Researcher: The target is an ArsR/SmtB family transcription factor from Phenylobacterium, possibly just one domain of it.

Target sequence: MDTFDALADPTRRQIIAMLARGERSAGEIAGRFPIAGPSVSRHLKVLRESGLVSYRQQATSRLYRLEPERLGEAREWMDAQLDAVKARFDRLGAHLDRIKDQEEGDG

Starting minibinder: SLKLIKEKMDILEEYIKDIKNPKLRKKAISILEGLKEAFDDDDDDDEDVKDILPVLDFSDFFNILEKMVKEKDFEAARKIRIDLKEIIEEL

In silico complex, binder last:
Amino acid sequence: MDTFDALADPTRRQIIAMLARGERSAGEIAGRFPIAGPSVSRHLKVLRESGLVSYRQQATSRLYRLEPERLGEAREWMDAQLDAVKARFDRLGAHLDRIKDQEEGDG
Amino acid sequence: SLKLIKEKMDILEEYIKDIKNPKLRKKAISILEGLKEAFDDDDDDDEDVKDILPVLDFSDFFNILEKMVKEKDFEAARKIRIDLKEIIEEL
């Protein structure tokens, strides 16, 4: 599972942010989101298969946690993407400026 | 600075209300809530998470802006783009 694909879903990004603050059970994760529990389980499966999240068994519960080494690899990928994001926003701005000039000329 | 980013997010929230397409407006609201959570933290979170998650949220916002431009929602798209770019530059 590609790290980018695993993080493409905003809900999965919110789960990652929650786990950055500490280990959580699936129930604790489900209680923090207005989505159905089976959906949370599916999201956790995707995150686990990507290596971003693991769990340990505690009695009858699974405690989920971030995997720091895999997360560091994801950060390196994101550093490379930040400049591309900035460039995309600049090109859109230039496009919007051209449209505004045309609209005012058509006025 | 974190204070400036939070101020820009408050402004962004107001601009999002002007998105004409209600489906895109709802999606933008959801992304903004995630961005606010990434920057509104009462402890020192993992710095990798703080660096990673906003970049993807900005990319999702860009996709919304592209759809707004295709739907000719130009003024809302212009305001939102400017505010988002200012937030990105503070990273």

Where is the site?

Modeller: On a largely helical surface mixing hydrophobic and charged side chains, met mainly by the binder's third and fourth helices. All structures and binding effects here are computed, not measured. Mutated residues are always the binder's, and the partners they touch are the target's.

Researcher: Glu37 forms a salt bridge with Arg21, Leu56 touches Leu7, Arg13 and Met78, and Arg81 lies against Phe89, Leu92 and Gly93, hydrogen-bonding to Phe89's backbone. With Glu37→Asp, Leu56→Phe and Arg81→Met, is binding up, down or flat?

Modeller: Down, as predicted. The variant has no reliable placement on the target, so its contacts can't tell us why.

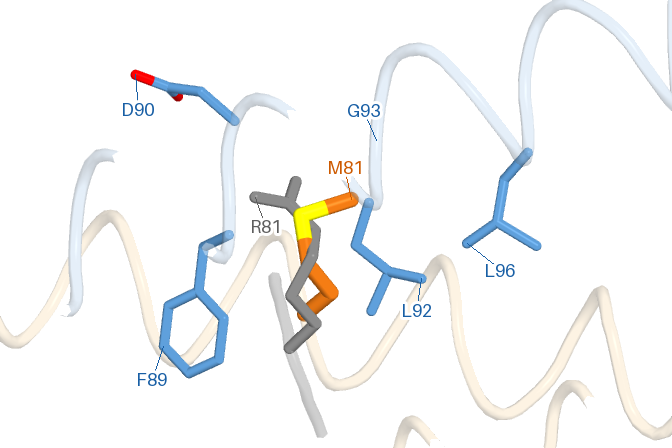
Arg81→Met near target Phe89, Leu92 and Gly93, with the old side chain gray, the new one orange and target residues blue. In every panel, a dashed line is a polar contact in that particular model; the text counts only contacts that most of the models share.

Researcher: Asp41 grazes Arg21, Asp46 has no stable partner, and Asp48 touches Leu71 and pairs with Arg75. What happens to affinity with Asp41→Glu, Asp46→Trp and Asp48→His?

Modeller: Predicted affinity holds steady. Glu41 has no lasting contact and His48 only brushes Arg75, while Trp46 gains Ala20, perhaps offsetting lost salt bridges. The starting design remains the current lead.

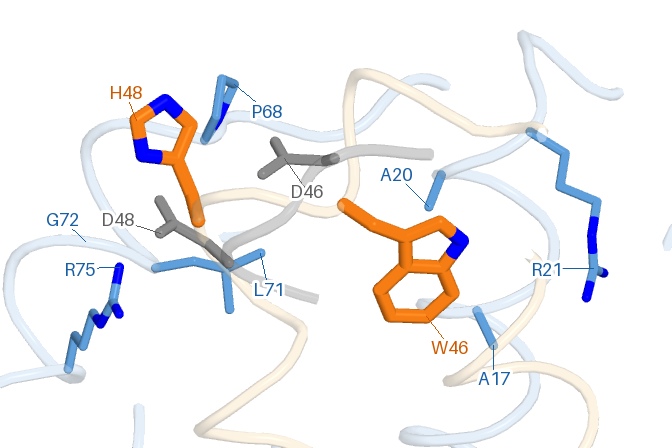
Asp48→His and Asp46→Trp near target Ala20, Leu71 and Arg75.

Researcher: Asp57 pairs with Arg13, while Arg81 and Leu84 both meet Phe89. Do Asp57→Glu, Arg81→Asp and Leu84→Tyr do anything to binding?

Modeller: Yes, they are predicted to weaken it, again without a trustworthy pose. Both variants replacing Arg81 behave this way, hinting that it matters, though neither isolates it.

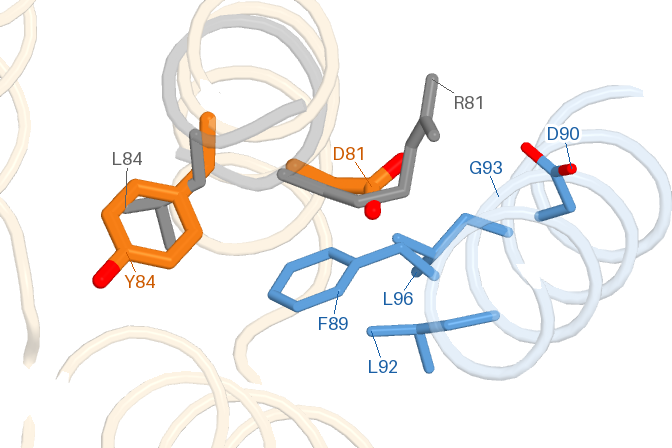
Arg81→Asp and Leu84→Tyr near target Phe89, Leu92 and Gly93.

Researcher: Asp51 rests against Arg75, Asp57 pairs with Arg13, and Lys85 touches Lys86 and pairs with Asp90. Do Asp51→Phe, Asp57→Tyr and Lys85→Arg improve recognition?

Modeller: Yes, predicted recognition improves greatly, and this becomes the current lead. Phe51 spans Arg75, Met78, Asp79 and Leu82, Tyr57 lies against Arg13, and Arg85 keeps the lysine's partners. Burying more hydrophobic surface plausibly helps, but the three share the credit.

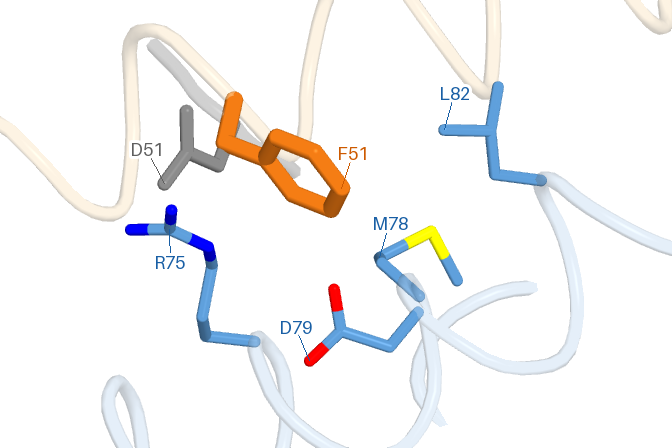
Asp51→Phe near target Arg75, Met78, Asp79 and Leu82.

Researcher: Leu56 now touches Phe4, Leu7 and Met78, Leu84 meets Phe89, and Glu89 skims Lys86. Give me a call on Leu56→Tyr, Leu84→Phe and Glu89→Asp: keep, cut or indifferent?

Modeller: Cut; modelled binding worsens. Tyr56 adds Ala8, Arg13 and a hydrogen bond to Phe4's backbone, while the other two keep their partners. The contacts don't explain the decline.

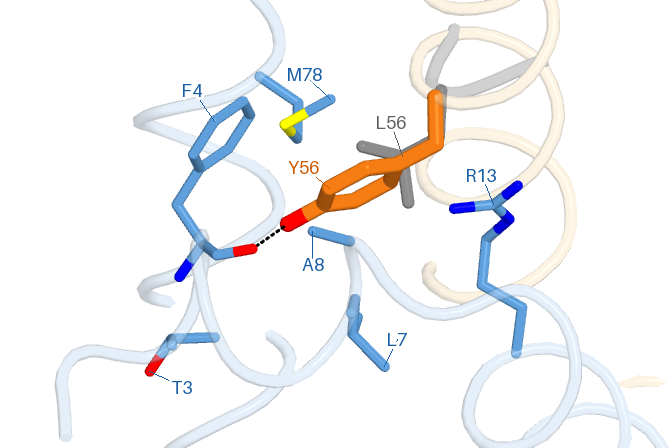
Leu56→Tyr near target Phe4, Leu7, Ala8, Arg13 and Met78.

Researcher: Phe51 covers Arg75, Met78, Asp79 and Leu82; Phe62 meets Arg88, Phe89 and Leu92; Val69 grazes Leu92, His95 and Leu96. Up, down or flat after Phe51→Tyr, Phe62→Tyr and Val69→Gln?

Modeller: Flat in the prediction, so the current lead stays. Tyr51 loses Leu82 but hydrogen-bonds to Asp79, Tyr62 keeps its partners, and Gln69 hydrogen-bonds to His95. New polar bonds may only repay the cost of shedding water.

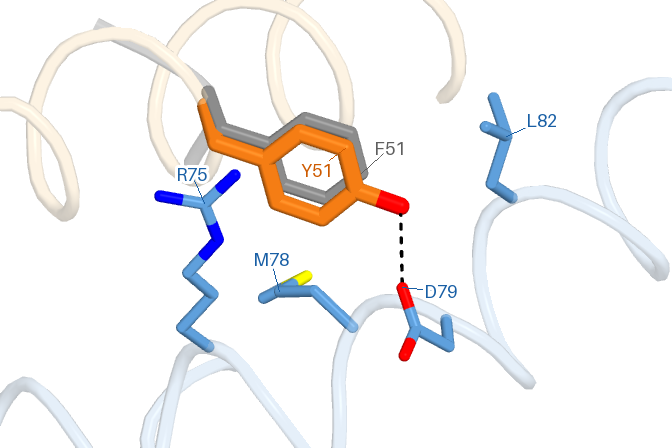
Phe51→Tyr near target Arg75, Met78, Asp79 and Leu82.

Researcher: Glu47 brushes Arg75, and Phe51 and Leu56 both reach Met78 among their other partners. What do Glu47→Leu, Phe51→Leu and Leu56→Ile do to affinity?

Modeller: Predicted affinity falls sharply. Leu47 has no stable contact, Leu51 scarcely reaches Arg75, and Ile56 meets only Phe4 and Ala8. Losing cover over Met78 from both positions is a likely contributor.

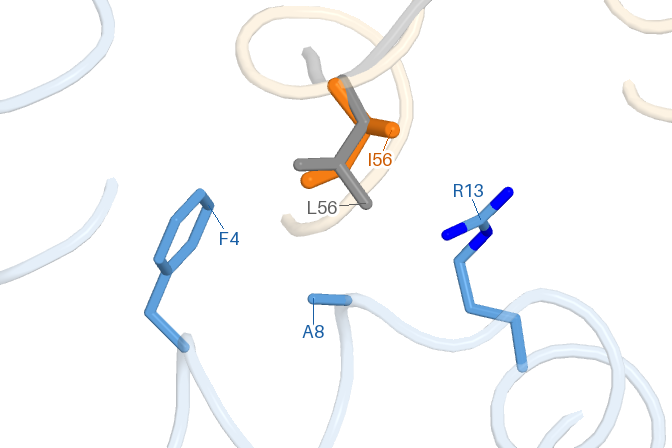
Leu56→Ile near target Phe4, Ala8 and Arg13, with the old binder overlaid on the new pose.

Researcher: Phe62 sits against Arg88, Phe89 and Leu92. Does Phe62→His alone do anything?

Modeller: Not really; it is computed to be neutral and isn't adopted. His62 keeps Arg88 and Phe89, and a hydrogen bond to Arg88's backbone may make up for losing Leu92.

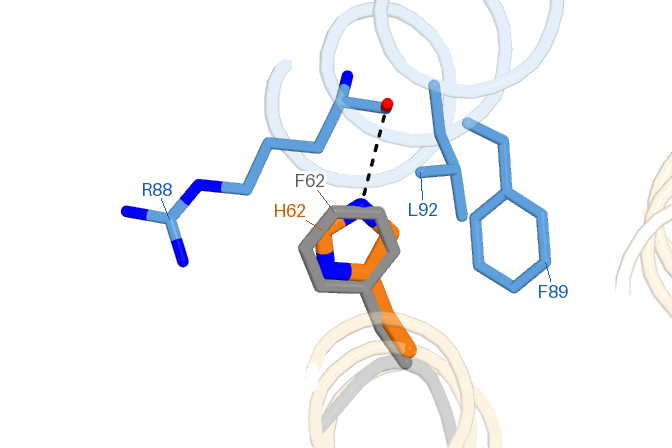
Phe62→His near target Arg88, Phe89 and Leu92.

Researcher: Leu53 touches Arg13 and Ala17. Does Leu53→Trp improve recognition?

Modeller: No, modelled recognition worsens greatly. Trp53 trades Ala17 for Leu7, and binder Asp48 and Val49 lose Leu71. The indole seems too bulky, displacing its neighbours from the target.

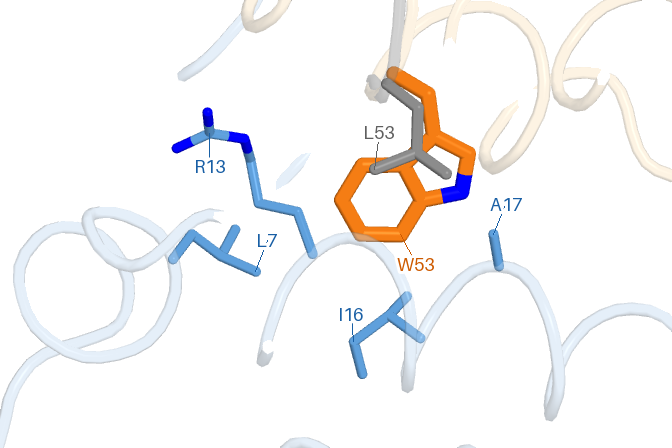
Leu53→Trp near target Leu7, Arg13 and Ala17.

Researcher: Phe62 contacts Arg88, Phe89 and Leu92, Val69 lightly touches Leu92, His95 and Leu96, and Arg85 pairs with Asp90. Your call on Phe62→Glu, Val69→Trp and Arg85→Tyr?

Modeller: Cut; predicted binding is much worse. Glu62 bridges to Arg88 but loses Leu92, Trp69 spreads as far as Ile99, and Tyr85 meets Lys86 and Phe89 without the Asp90 bridge. That loss, or a charge beside hydrophobic Phe89, could be responsible.

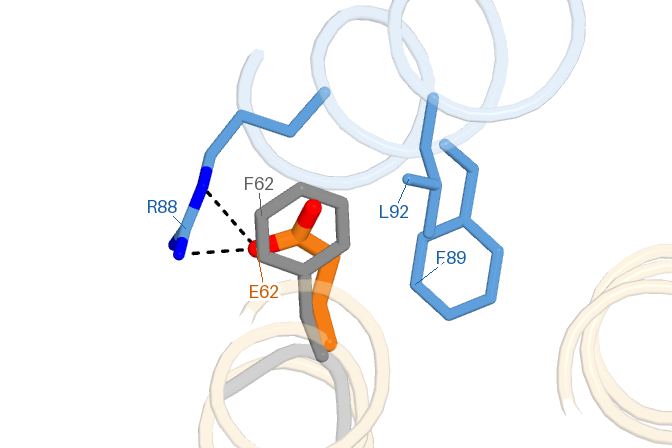
Phe62→Glu near target Arg88, Phe89 and Leu92.

Researcher: Arg85 touches Lys86 as well as pairing with Asp90. Up, down or flat after reverting it, Arg85→Lys?

Modeller: Predicted flat, and arginine stays. Lysine keeps both contacts, so either positive side chain appears to serve. The earlier gain therefore probably came from Phe51, Tyr57 or both.

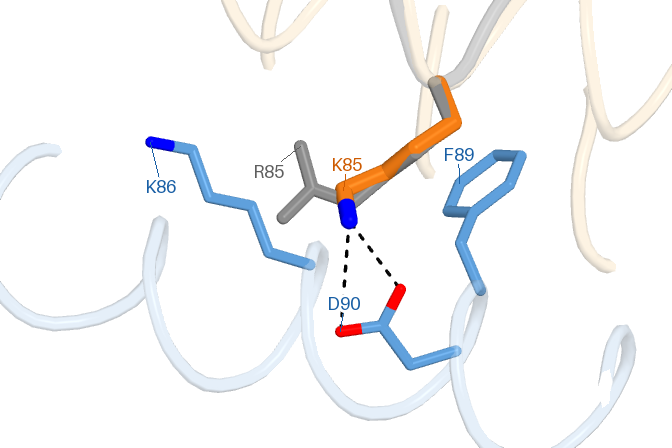
Arg85→Lys near target Lys86, Phe89 and Asp90.

Researcher: Val55 contacts Met78, Gln81 and Leu82. What happens to affinity with Val55→Phe?

Modeller: Predicted affinity rises, making this the current lead. Phe55 keeps all three and adds target Phe4 and Val85, apparently filling hydrophobic space that valine couldn't reach.

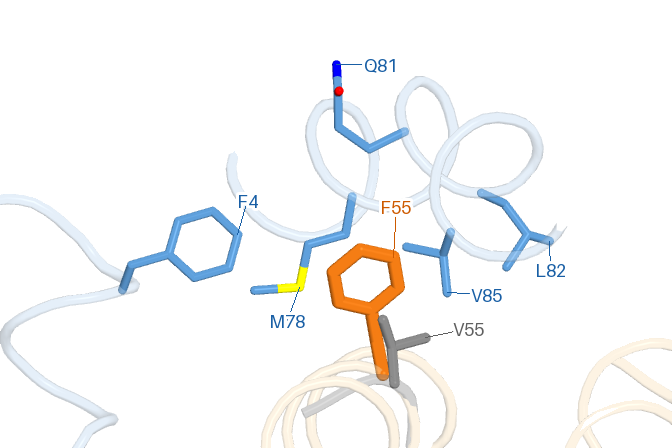
Val55→Phe near target Phe4, Met78, Gln81, Leu82 and Val85.

Researcher: Asp44 grazes Ala20, Glu47 grazes Arg75, and Leu56 meets Phe4, Leu7 and Met78. Do Asp44→Asn, Glu47→Lys and Leu56→Tyr affect binding?

Modeller: Yes, they weaken it greatly in the model. Asn44 and Lys47 remain peripheral, and Tyr56 makes the same extra contacts as before. The contacts give no clear cause, though tyrosine may crowd the site or Lys47 may repel Arg75.

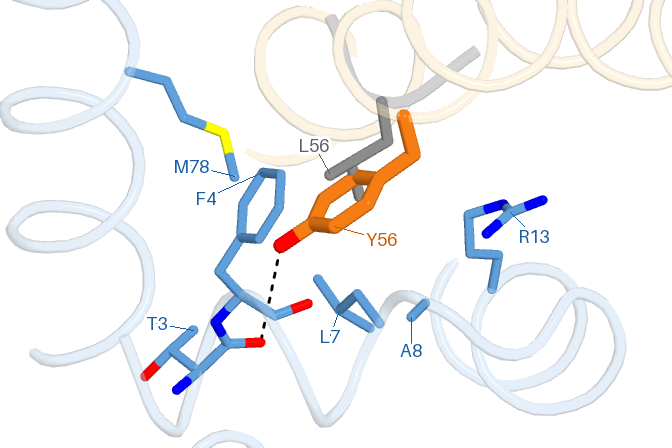
Leu56→Tyr near target Phe4, Leu7, Ala8, Arg13 and Met78.

Researcher: Phe51 currently touches Arg75, Met78 and Asp79. Does Phe51→Trp improve recognition?

Modeller: No, it is predicted to be far worse. Trp51 retains only Arg75, and binder Phe55 loses Leu82. The larger ring presumably can't settle where a six-membered one does.

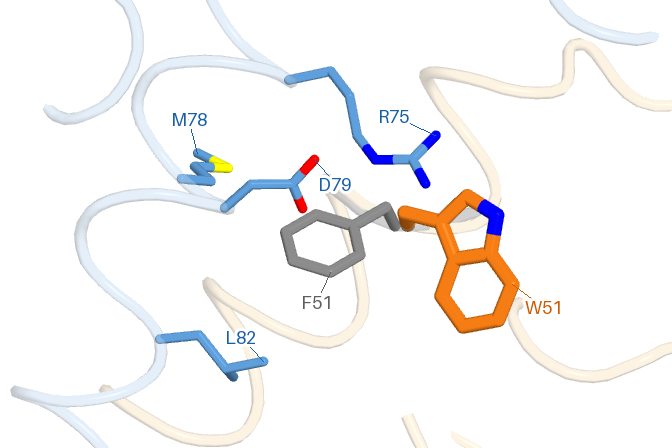
Phe51→Trp near target Arg75, Met78, Asp79 and Leu82.

Researcher: Glu47 skims Arg75, Phe51 reaches from there to Met78 and Asp79, and Ile88 meets Lys86 and Phe89. Keep or cut Glu47→Tyr, Phe51→His and Ile88→Val?

Modeller: Cut; computed binding drops steeply. Tyr47 and His51 touch only Arg75, and Val88 swaps Phe89 for target Val85. As with leucine and tryptophan, position 51 loses Met78, which may be the common cost.

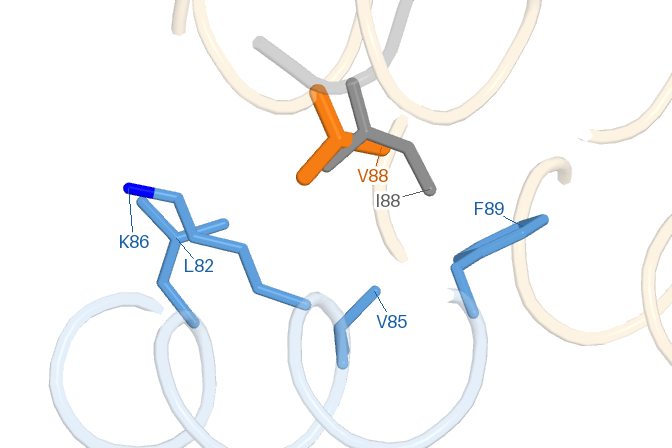
Ile88→Val near target Val85, Lys86 and Phe89.

Researcher: Leu53 lies against Arg13 and Ala17. Up, down or flat with Leu53→Phe?

Modeller: Far down, by prediction. Phe53 leaves both for Phe4, and binder Asp46 loses Ala20 and Leu66. Together with the tryptophan result, this suggests little room for a large ring.

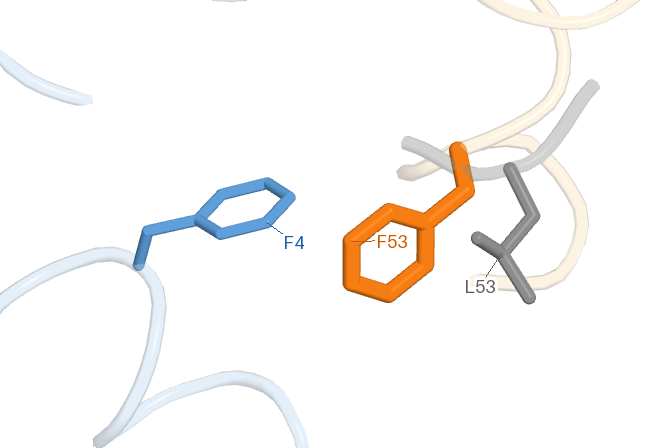
Leu53→Phe near target Phe4, with the old binder overlaid on the new pose.

Researcher: Loop residue Asp42 has no stable partner, Phe74 meets Leu96 and Ile99, and Ile88 meets Lys86 and Phe89. What happens to affinity with Asp42→Gly, Phe74→His and Ile88→Leu?

Modeller: Predicted affinity rises, and all three enter the current lead. The contacts are unchanged, so they don't explain it. Glycine might relax the acidic loop, or leucine might suit the helix better, but neither is isolated.

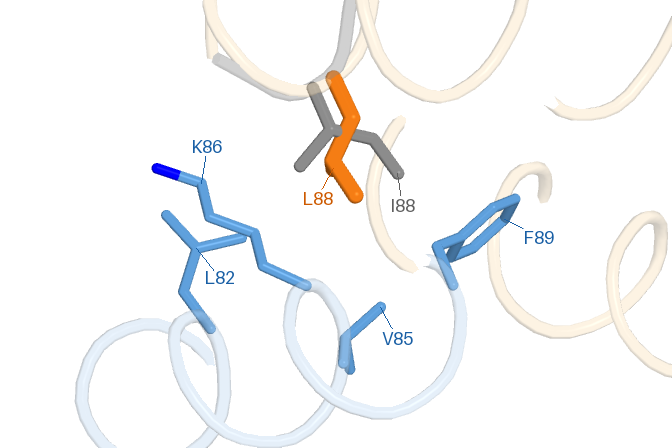
Ile88→Leu near target Lys86 and Phe89.

Researcher: Asp48 touches Leu71, pairs with Arg75 and hydrogen-bonds to Gly72's backbone. Does Asp48→Thr do anything?

Modeller: Yes, it greatly weakens predicted binding. Thr48 still touches Leu71 and Arg75 but loses both polar bonds, which probably anchor this end of the helix. His48 was tolerated earlier, but in a different background, where Trp46 may have compensated.

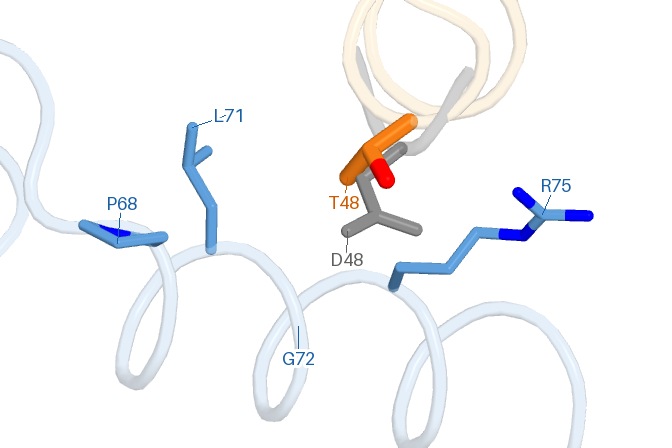
Asp48→Thr near target Leu71, Gly72 and Arg75.

Researcher: The binder's terminal Leu91 just brushes Leu82. Does Leu91→Tyr improve recognition?

Modeller: No; predicted recognition is unaffected, and leucine stays. Tyr91 settles against Leu82 while binder Phe51 loses it, so one contact may simply replace another.

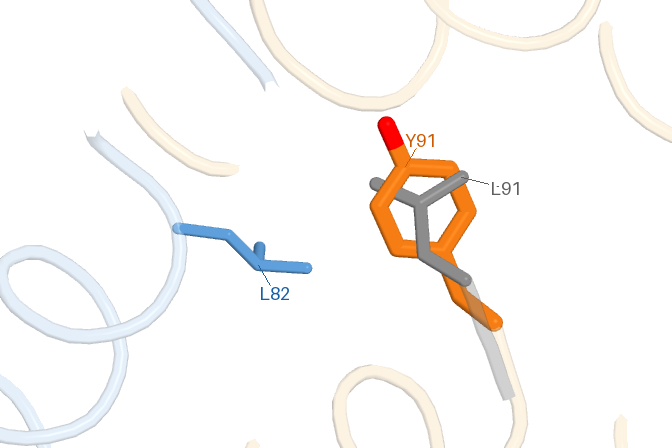
Leu91→Tyr near target Leu82.

Researcher: Which design comes out best overall?

Modeller: The current lead, carrying Asp42→Gly, Asp51→Phe, Val55→Phe, Asp57→Tyr, Phe74→His, Lys85→Arg and Ile88→Leu. It is predicted to bind far better than the start, with a confidently modelled interface.

Final sequence: SLKLIKEKMDILEEYIKDIKNPKLRKKAISILEGLKEAFDDGDDDDEDVKFILPFLYFSDFFNILEKMVKEKDHEAARKIRIDLREILEEL

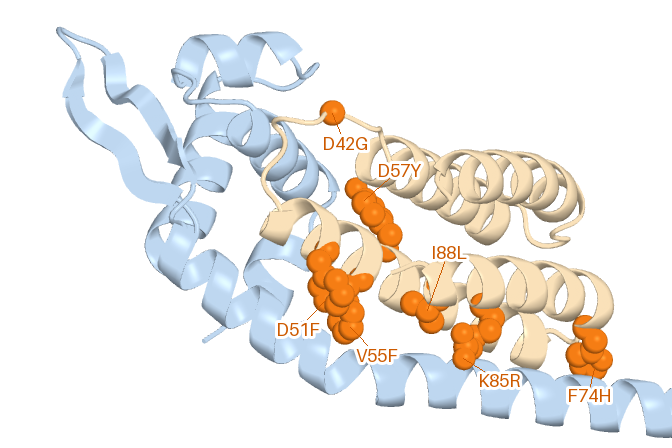
The final complex, with the target pale blue, the binder pale orange and side chains differing from the start as orange spheres.

Researcher: What does this target want from a binder?

Modeller: The predictions favor hydrophobic cover over target Met78 and Leu82, supplied by phenylalanines at binder positions 51 and 55, with tyrosine apparently tolerated at 51. Nearby, they favor leucine at 53 and probably at 56, although that position never changed alone.

Around target Phe89, the favored design has a ring at 62, arginine at 81 and leucines at 84 and 88. Opposite charges border these patches: binder Asp48 faces target Arg75, and arginine or lysine at 85 faces target Asp90.

The predictions argue against large aromatics at 53, tryptophan at 51 and threonine in place of Asp48. Extra hydrogen bonds or contacts are not enough in themselves; the clearest predicted gain from one mutation comes from reaching more hydrophobic surface while keeping its existing partners.